Designing a minibinder against a phage tail protein

The target is a phage tail protein from Hyphomicrobiales, possibly a single domain of it.

Target sequence: MPWAAANCVSTSPIAGGVEITDDEYRAAIEGIANGKVVSIEGGVFALIDPPMPEHEAPQEPEPAPPTLEDYRAAIRAHVDATAQARLYDNAVSCASYLNSTNPVWAAEAQAFVAWRDAVWAYVFAELDKVQSGQREQPTVEQFVAELAAAVPMEWPP

Starting binder: SERMLRRNMRYMKRAMRKLAKMLRKRYEKVKAKGDPGEAARARAKLTMVYNKIKRALERAVRNGSLMDKDAIEDAVALMAEKLLQ

A model of the two together, with the target as the first chain:
């Protein structure tokens, strides 16, 4: 029997939660996928819109500056996510099809590897500009967004 | 907690890998029928399905909305069922 509590569902009992029906459990999962929030106010299961945060002001311990490894990790995540969006397990898996006897997979792997090389060529060129003072250091998020726009993946037809 | 989040992120990653394999098999069956237009539409739909589930699942796991492995797996299955109708 599934269970609900504030903001969550489980297949196991939750302390302070309520037991819900299979239909409510399915509704809860669908609602969570669409941005709804599970409520058990008054012991009653409901799906509600997210409450407005009372304070969402950024916390101001100043975060440590991003390191080169923070950028590398984000870029690797972007490369892996691109392969996953084409239904490969990850970038290494996609690249492993370079010599596949399936011509569609081989063509996709070749395009992916060429794109991945272009991604890193762009990354090193922009790093060089930052280190030489030709551009201000972007945030990690800004850089990944600009990378995706500047070097888009184009899968073969 | 941090430990529970890391555990659930591992479950999510594994569930998404299983989904990707299932979607690829579905695509290959459509492609084997030999209609290039049908194959192109299937690839586009299956790519959209994967990305939509991934985004929703990442949000839910980070928010703590799915408490255990079975809830995470059920979420993938139910979202896939709905989107593949």
């Amino acid at each position: 029997m599934p269970w609900a509590a504030a903001n969550c569902v489980s297949t196991s009992p939750i302390a302070g939660g309520v037991e819900i029906t299979d239909d409510e459990y399915r509704a809860a999962i669908e609602g969570i996928a669409n941005g709804k929030v599970v409520s058990i106010e008054g012991g009653v299961f409901a799906l509600i819109d997210p409450p407005m945060p009372e304070h969402e002001a950024p916390q101001e311990p100043e975060p440590a500056p991003p390191t080169l490894e923070d950028y590398r990790a984000a870029i690797r995540a972007h490369v892996d996510a691109t392969a996953q969006a084409r239904l490969y397990d990850n970038a290494v898996s996609c690249a492993s099809y370079l010599n596949s006897t399936n011509p569609v997979w081989a063509a996709e792997a070749q395009a992916f590897v060429a794109w991945r090389d272009a991604v890193w060529a762009y990354v090193f060129a922009e790093l060089d500009k930052v280190q030489s003072g030709q551009r201000e250091q972007p945030t990690v998020e800004q850089f990944v967004a600009e990378l995706a726009a500047a070097v888009p993946m184009e899968w073969p037809p | 907690s941090e430990r529970m989040l890391r555990r659930n992120m591992r479950y999510m990653k594994r569930a998404m890998r299983k989904l990707a394999k299932m979607l690829r098999k579905r695509y290959e069956k459509v492609k084997a029928k030999g209609d290039p237009g049908e194959a192109a539409r299937a690839r586009a739909k299956l790519t959209m399905v994967y990305n939509k589930i991934k985004r929703a699942l990442e949000r839910a796991v980070r928010n703590g909305s799915l408490m255990d492995k079975d809830a995470i797996e059920d979420a993938v299955a139910l979202m896939a069922e709905k989107l593949l109708q």

Every structure and effect described here comes from a computer prediction of the interface, not from an experiment.

What does S65L do in a loop of the binder? Predicted affinity decreases. Neither the serine nor the larger, more hydrophobic leucine gives a reliable binding pose, so contacts cannot explain the drop. The starting design remains the running best.

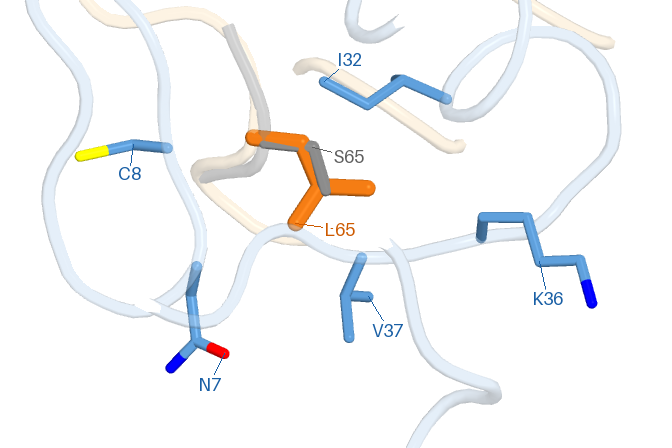
S65L near target N7, C8 and I32, with the old binder overlaid on the new pose, the old side chain gray, the new one orange and target residues blue. Each close-up shows one of several predicted models, with close polar atoms joined by dashes; the text follows the consensus of the predictions, so the two can differ.

How does R24M+Y50F fare? The pair, which removes a charge from the binder's first helix and a hydroxyl from its second, is predicted to be neutral. Neither new side chain stays in contact with the target, and neither is kept.

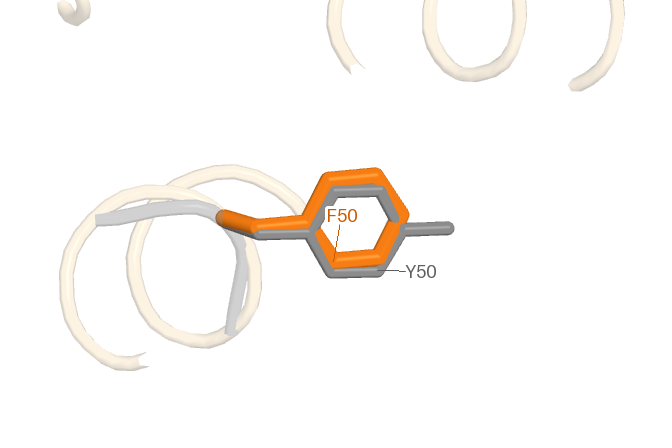
Y50F, with the old binder overlaid on the new pose and no target residue near enough to draw.

What about Y50F alone? Predicted affinity again holds about level. With or without the hydroxyl, the model cannot place the binder with confidence, so this says little about what the position needs. The tyrosine stays.

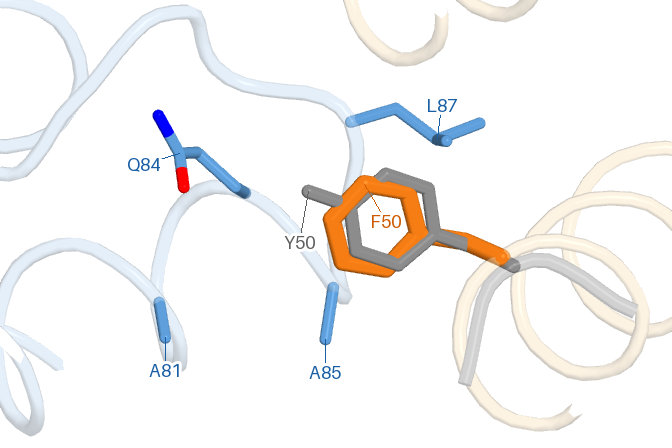
Y50F with target A81, Q84, A85 and L87.

What follows from D68Y, in the binder's loop? It is expected to reduce affinity. A small acidic side chain becomes a large aromatic one, but the pose is uncertain for both, leaving the cause open. The change is dropped.

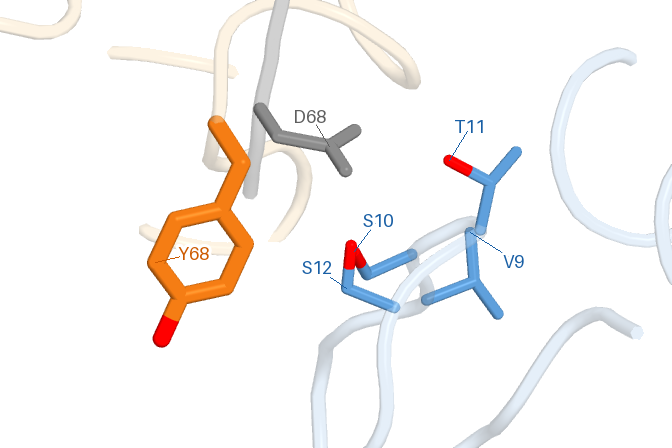
D68Y with target V9, S10, T11 and S12.

How does the binder respond to I53T+S65A+M67H? This variant is predicted to boost binding and becomes the running best. A defined pose emerges, in which the backbones of binder A65 and H67 both hydrogen-bond to the backbone of V9, in a target strand. A65 also rests against target I32, and H67 against target S10 and I14, while T53 in the second helix makes no lasting contact. The loop's pairing with the strand plausibly anchors the binder, though no single change can be credited.

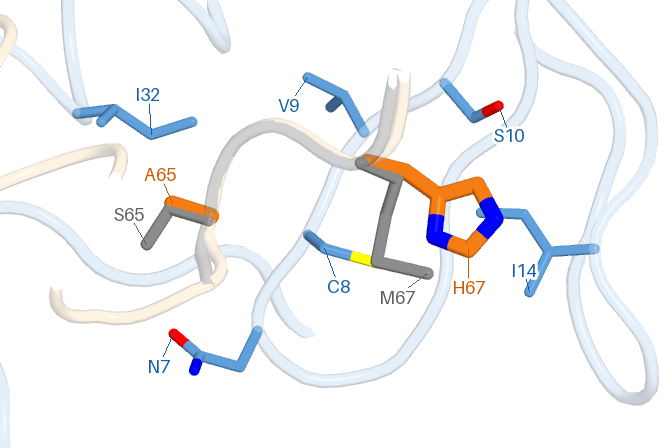
M67H and S65A near target V9, S10, I14 and I32, with the old binder overlaid on the new pose.

What comes of E2R+L78M? The modelled interaction gets stronger, and both changes join the running best. The contacts do not show why. Binder position 2 reverses its charge without settling against the target, and M78 in the third helix lies on target R26 and I29 just as the leucine does.

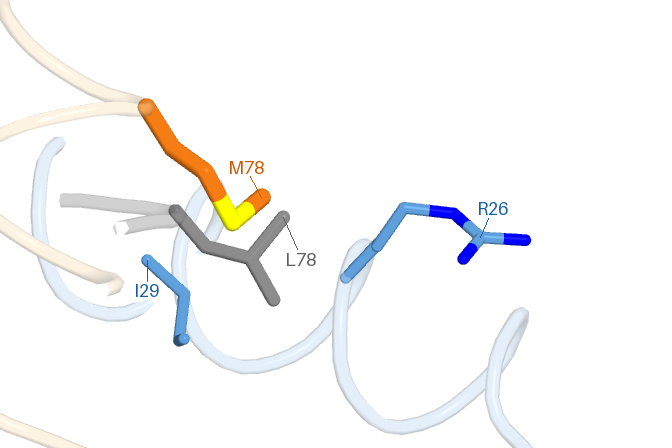
L78M with target R26 and I29.

What is the effect of R24Q+A65T+H67M? Predicted affinity decreases sharply, and the variant is discarded. The model loses its defined pose, including binder R24's hydrogen bond to the backbone of target L87 and the loop's pairing with target V9. Branched threonine may crowd the spot beside target I32, which would fit the earlier result with leucine, but either of the other changes could be responsible.

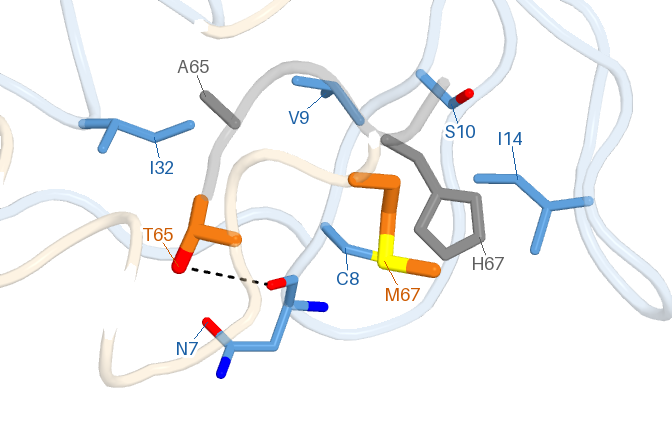
H67M and A65T with target V9, S10, I14 and I32.

Where does T47N+M78F+K82R lead? It is predicted to be neutral and is not kept. On the binder's third helix, F78 adds target Y25 to its contacts with R26 and I29, and R82 preserves the lysine's salt bridge to target E30. But N47 gives up the threonine's hydrogen bond to the backbone of target A85. As the pose shifts, binder R24 loses its bond to target L87, and binder R43 leaves both a salt bridge with target E108 and the like charge of target R86. Gains and losses may cancel.

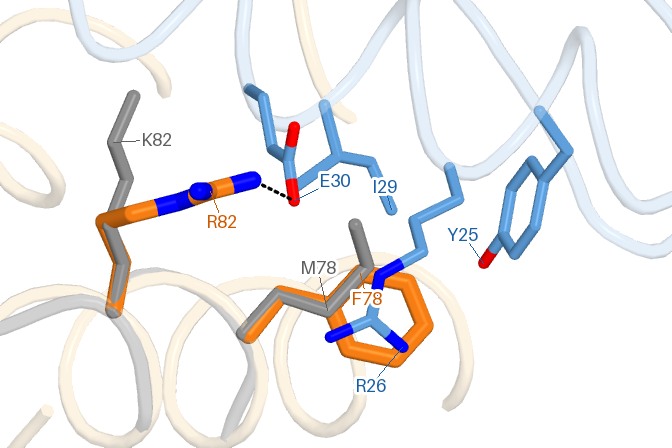
M78F and K82R near target Y25, R26, I29 and E30, with the old binder overlaid on the new pose.

And L23M+M78V? The modelled interaction is about as strong as before, so the running best stands. Binder M23 covers target L87 as the leucine does, and V78 keeps target R26 and I29 while adding E30. Other contacts come and go, including the loss of binder K82's salt bridge. Both positions seem to tolerate more than one hydrophobic shape.

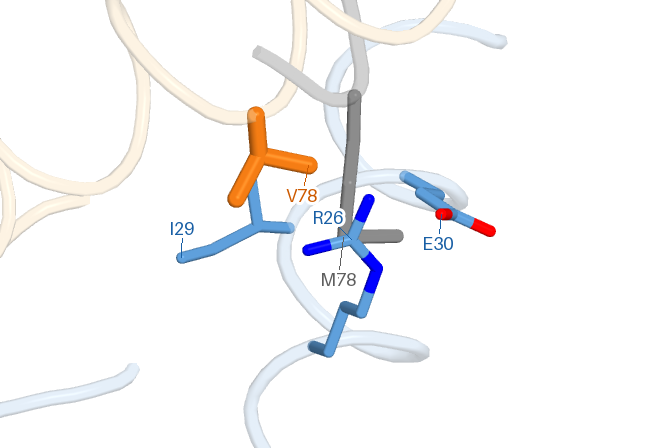
M78V with target R26, I29 and E30.

What happens with K21R+K31Y in the binder's first helix? The pair is expected to enhance affinity and is carried forward. Where K31 only grazes target V104, Y31 hydrogen-bonds to target N102 and lies against N102 and W105. R21 just brushes target D89, which the lysine does not steadily reach. Binder A20, R24 and Y27 gain contacts with target Q84, Y88 and W105 respectively, although R24 loses its backbone bond to target L87. A ring with a polar tip suits a neighboring tryptophan and asparagine, making Y31 the likelier contributor, but it is not tested alone.

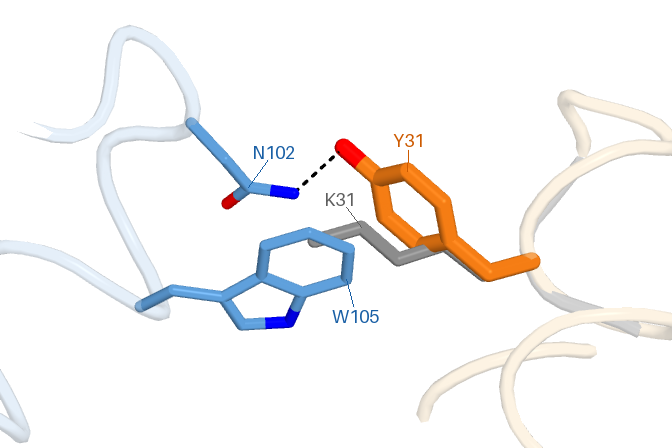
K31Y near target N102 and W105, with the old binder overlaid on the new pose.

What does D70Q do in the binder's third helix? Predicted affinity is essentially unchanged. Glutamine sits against target T11 just as aspartate does, suggesting that this contact needs no charge. The aspartate is retained.

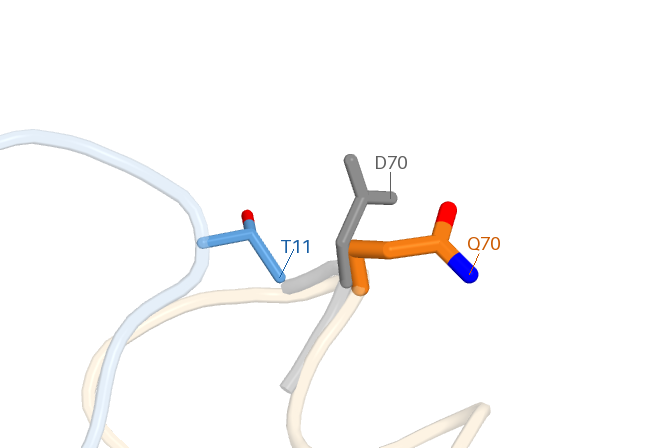
D70Q with target T11.

How about R59L, in the second helix? It is predicted to be neutral and is left out. Leucine cannot replace the arginine's hydrogen bond to the backbone of target A33 and makes no persistent contact. That bond may be dispensable, or offset by new contacts, including hydrogen bonds from binder R24 to target Y97 and from binder R43 to the backbone of target R86.

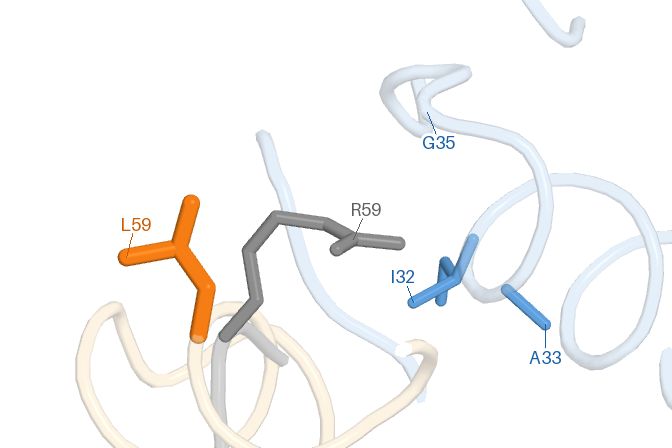
R59L with target I32, A33 and G35.

How does R24F+Y31E compare? It is predicted to diminish binding and is set aside. Binder R24 lies along target L87 and Y88, whereas F24 only skims L87 and W105. E31 still hydrogen-bonds to target N102 but lacks the tyrosine's packing on N102 and W105. Lost packing at either position could explain the decline.

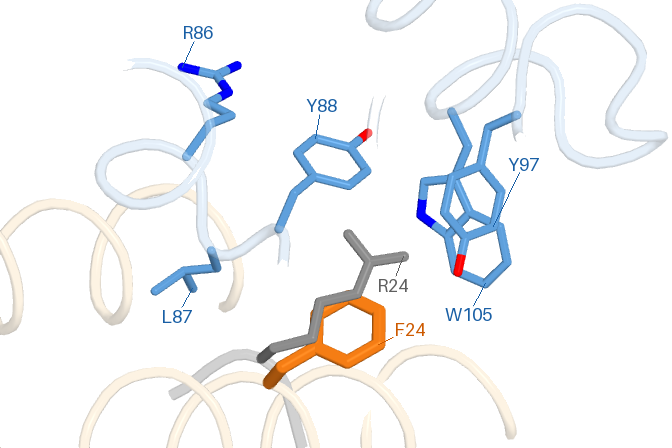
R24F with target R86, L87, Y88, Y97 and W105.

What results from D74W, in the binder's third helix? The modelled interaction gets much weaker, so the aspartate stays. Tryptophan touches target Y25 and R26 but gives up the hydrogen bond to Y25. Binder H67 also loses contact with target I14, and binder D68 its packing on target T11. The bulky ring probably disturbs the nearby loop as well as removing a useful hydrogen-bond acceptor.

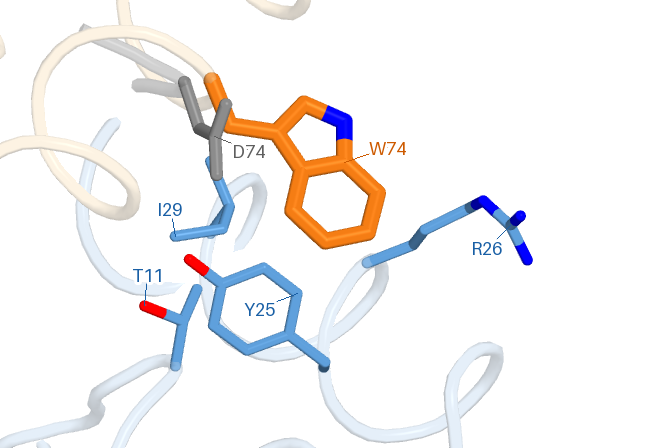
D74W with target T11, Y25, R26 and I29.

What about A75D, one residue along? It is predicted to be strongly deleterious and is not adopted. The alanine lightly touches target I29, while the aspartate edges up to target I29, I32 and A33. These nonpolar side chains offer a charge no partner, so the cost of shedding its water is a likely cause.

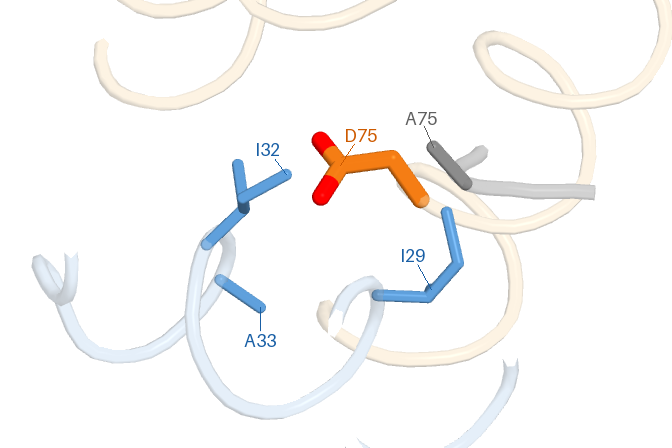
A75D with target I29, I32 and A33.

What does R17S do in the binder's first helix? Predicted affinity increases, and the variant becomes the running best. The long arginine only brushes target Q84 and D89, whereas serine hydrogen-bonds to Q84. Binder R21 now rests on target D89, and binder R24 and R43 bond to the backbones of target L87 and R86 respectively. The shorter side chain may let the helix seat more snugly.

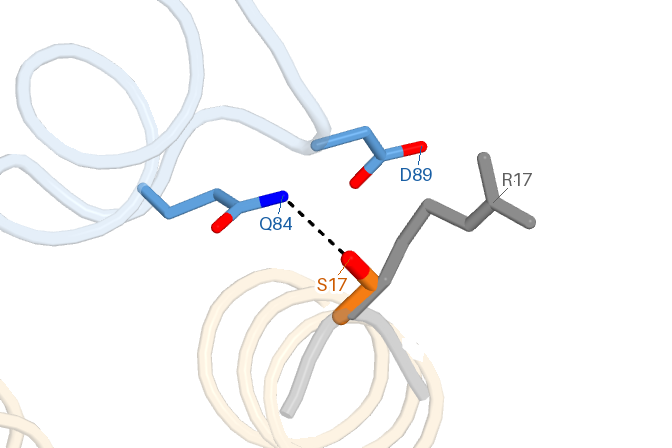
R17S with target Q84 and D89.

What comes of Y27M, on the same helix? It is expected to reduce affinity, so the tyrosine stays. Y27 both hydrogen-bonds to target W105 and packs against it, while methionine merely grazes target L87. Binder K13 and A20 lose contact with target A77 and Q84, and binder R24 loses its backbone bond to target L87. A new salt bridge from binder R2 to target E60 apparently cannot compensate.

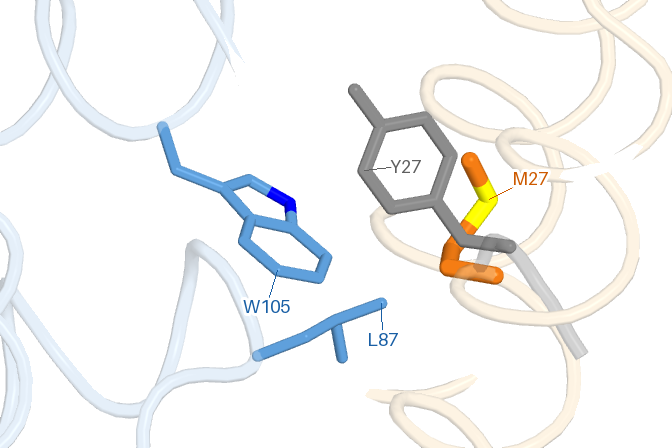
Y27M with target L87 and W105.

The best design overall carries E2R+R17S+K21R+K31Y+I53T+S65A+M67H+L78M. It has a confidently modelled interface and is predicted to bind far better than the starting design.

Its sequence: SRRMLRRNMRYMKRAMSKLARMLRKRYEKVYAKGDPGEAARARAKLTMVYNKTKRALERAVRNGALHDKDAIEDAVAMMAEKLLQ

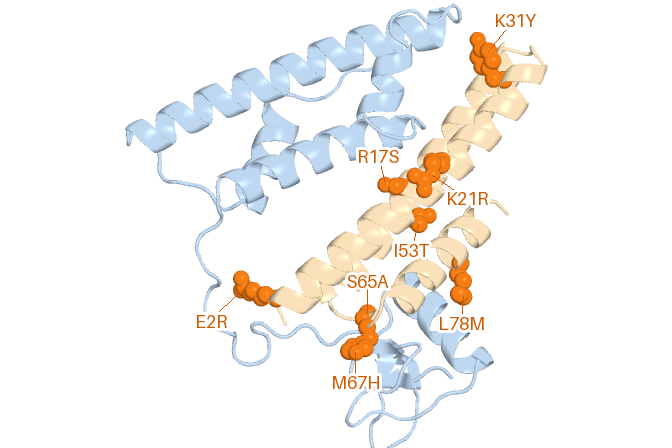
The whole final complex, with the target pale blue, the binder pale orange and side chains that differ from the start as orange spheres.

What does this target want from a binder? The predictions favor a loop that pairs its backbone with target V9, with a small alanine at binder position 65 and histidine at 67, although these two are only tested together. Binder D68 hydrogen-bonds to target S10, T11 and S12. On the third helix, they favor a compact acceptor at 74 for target Y25, a small nonpolar residue at 75, and a hydrophobic side chain at 78, where several shapes appear tolerated.

On the binder's first helix, the predictions favor serine at 17 for target Q84, a hydrophobic residue at 23 and arginine at 24 around target L87, and tyrosines at 27 and 31 for target W105 and N102. The second helix contributes R43, paired with target E108, and Y50, bonded to target Q84. Binder positions 59 and 70 look more forgiving. The models argue against bulk at binder positions 65, 68 and 74, a negative charge at 75, and giving up the aromatic rings beside target W105.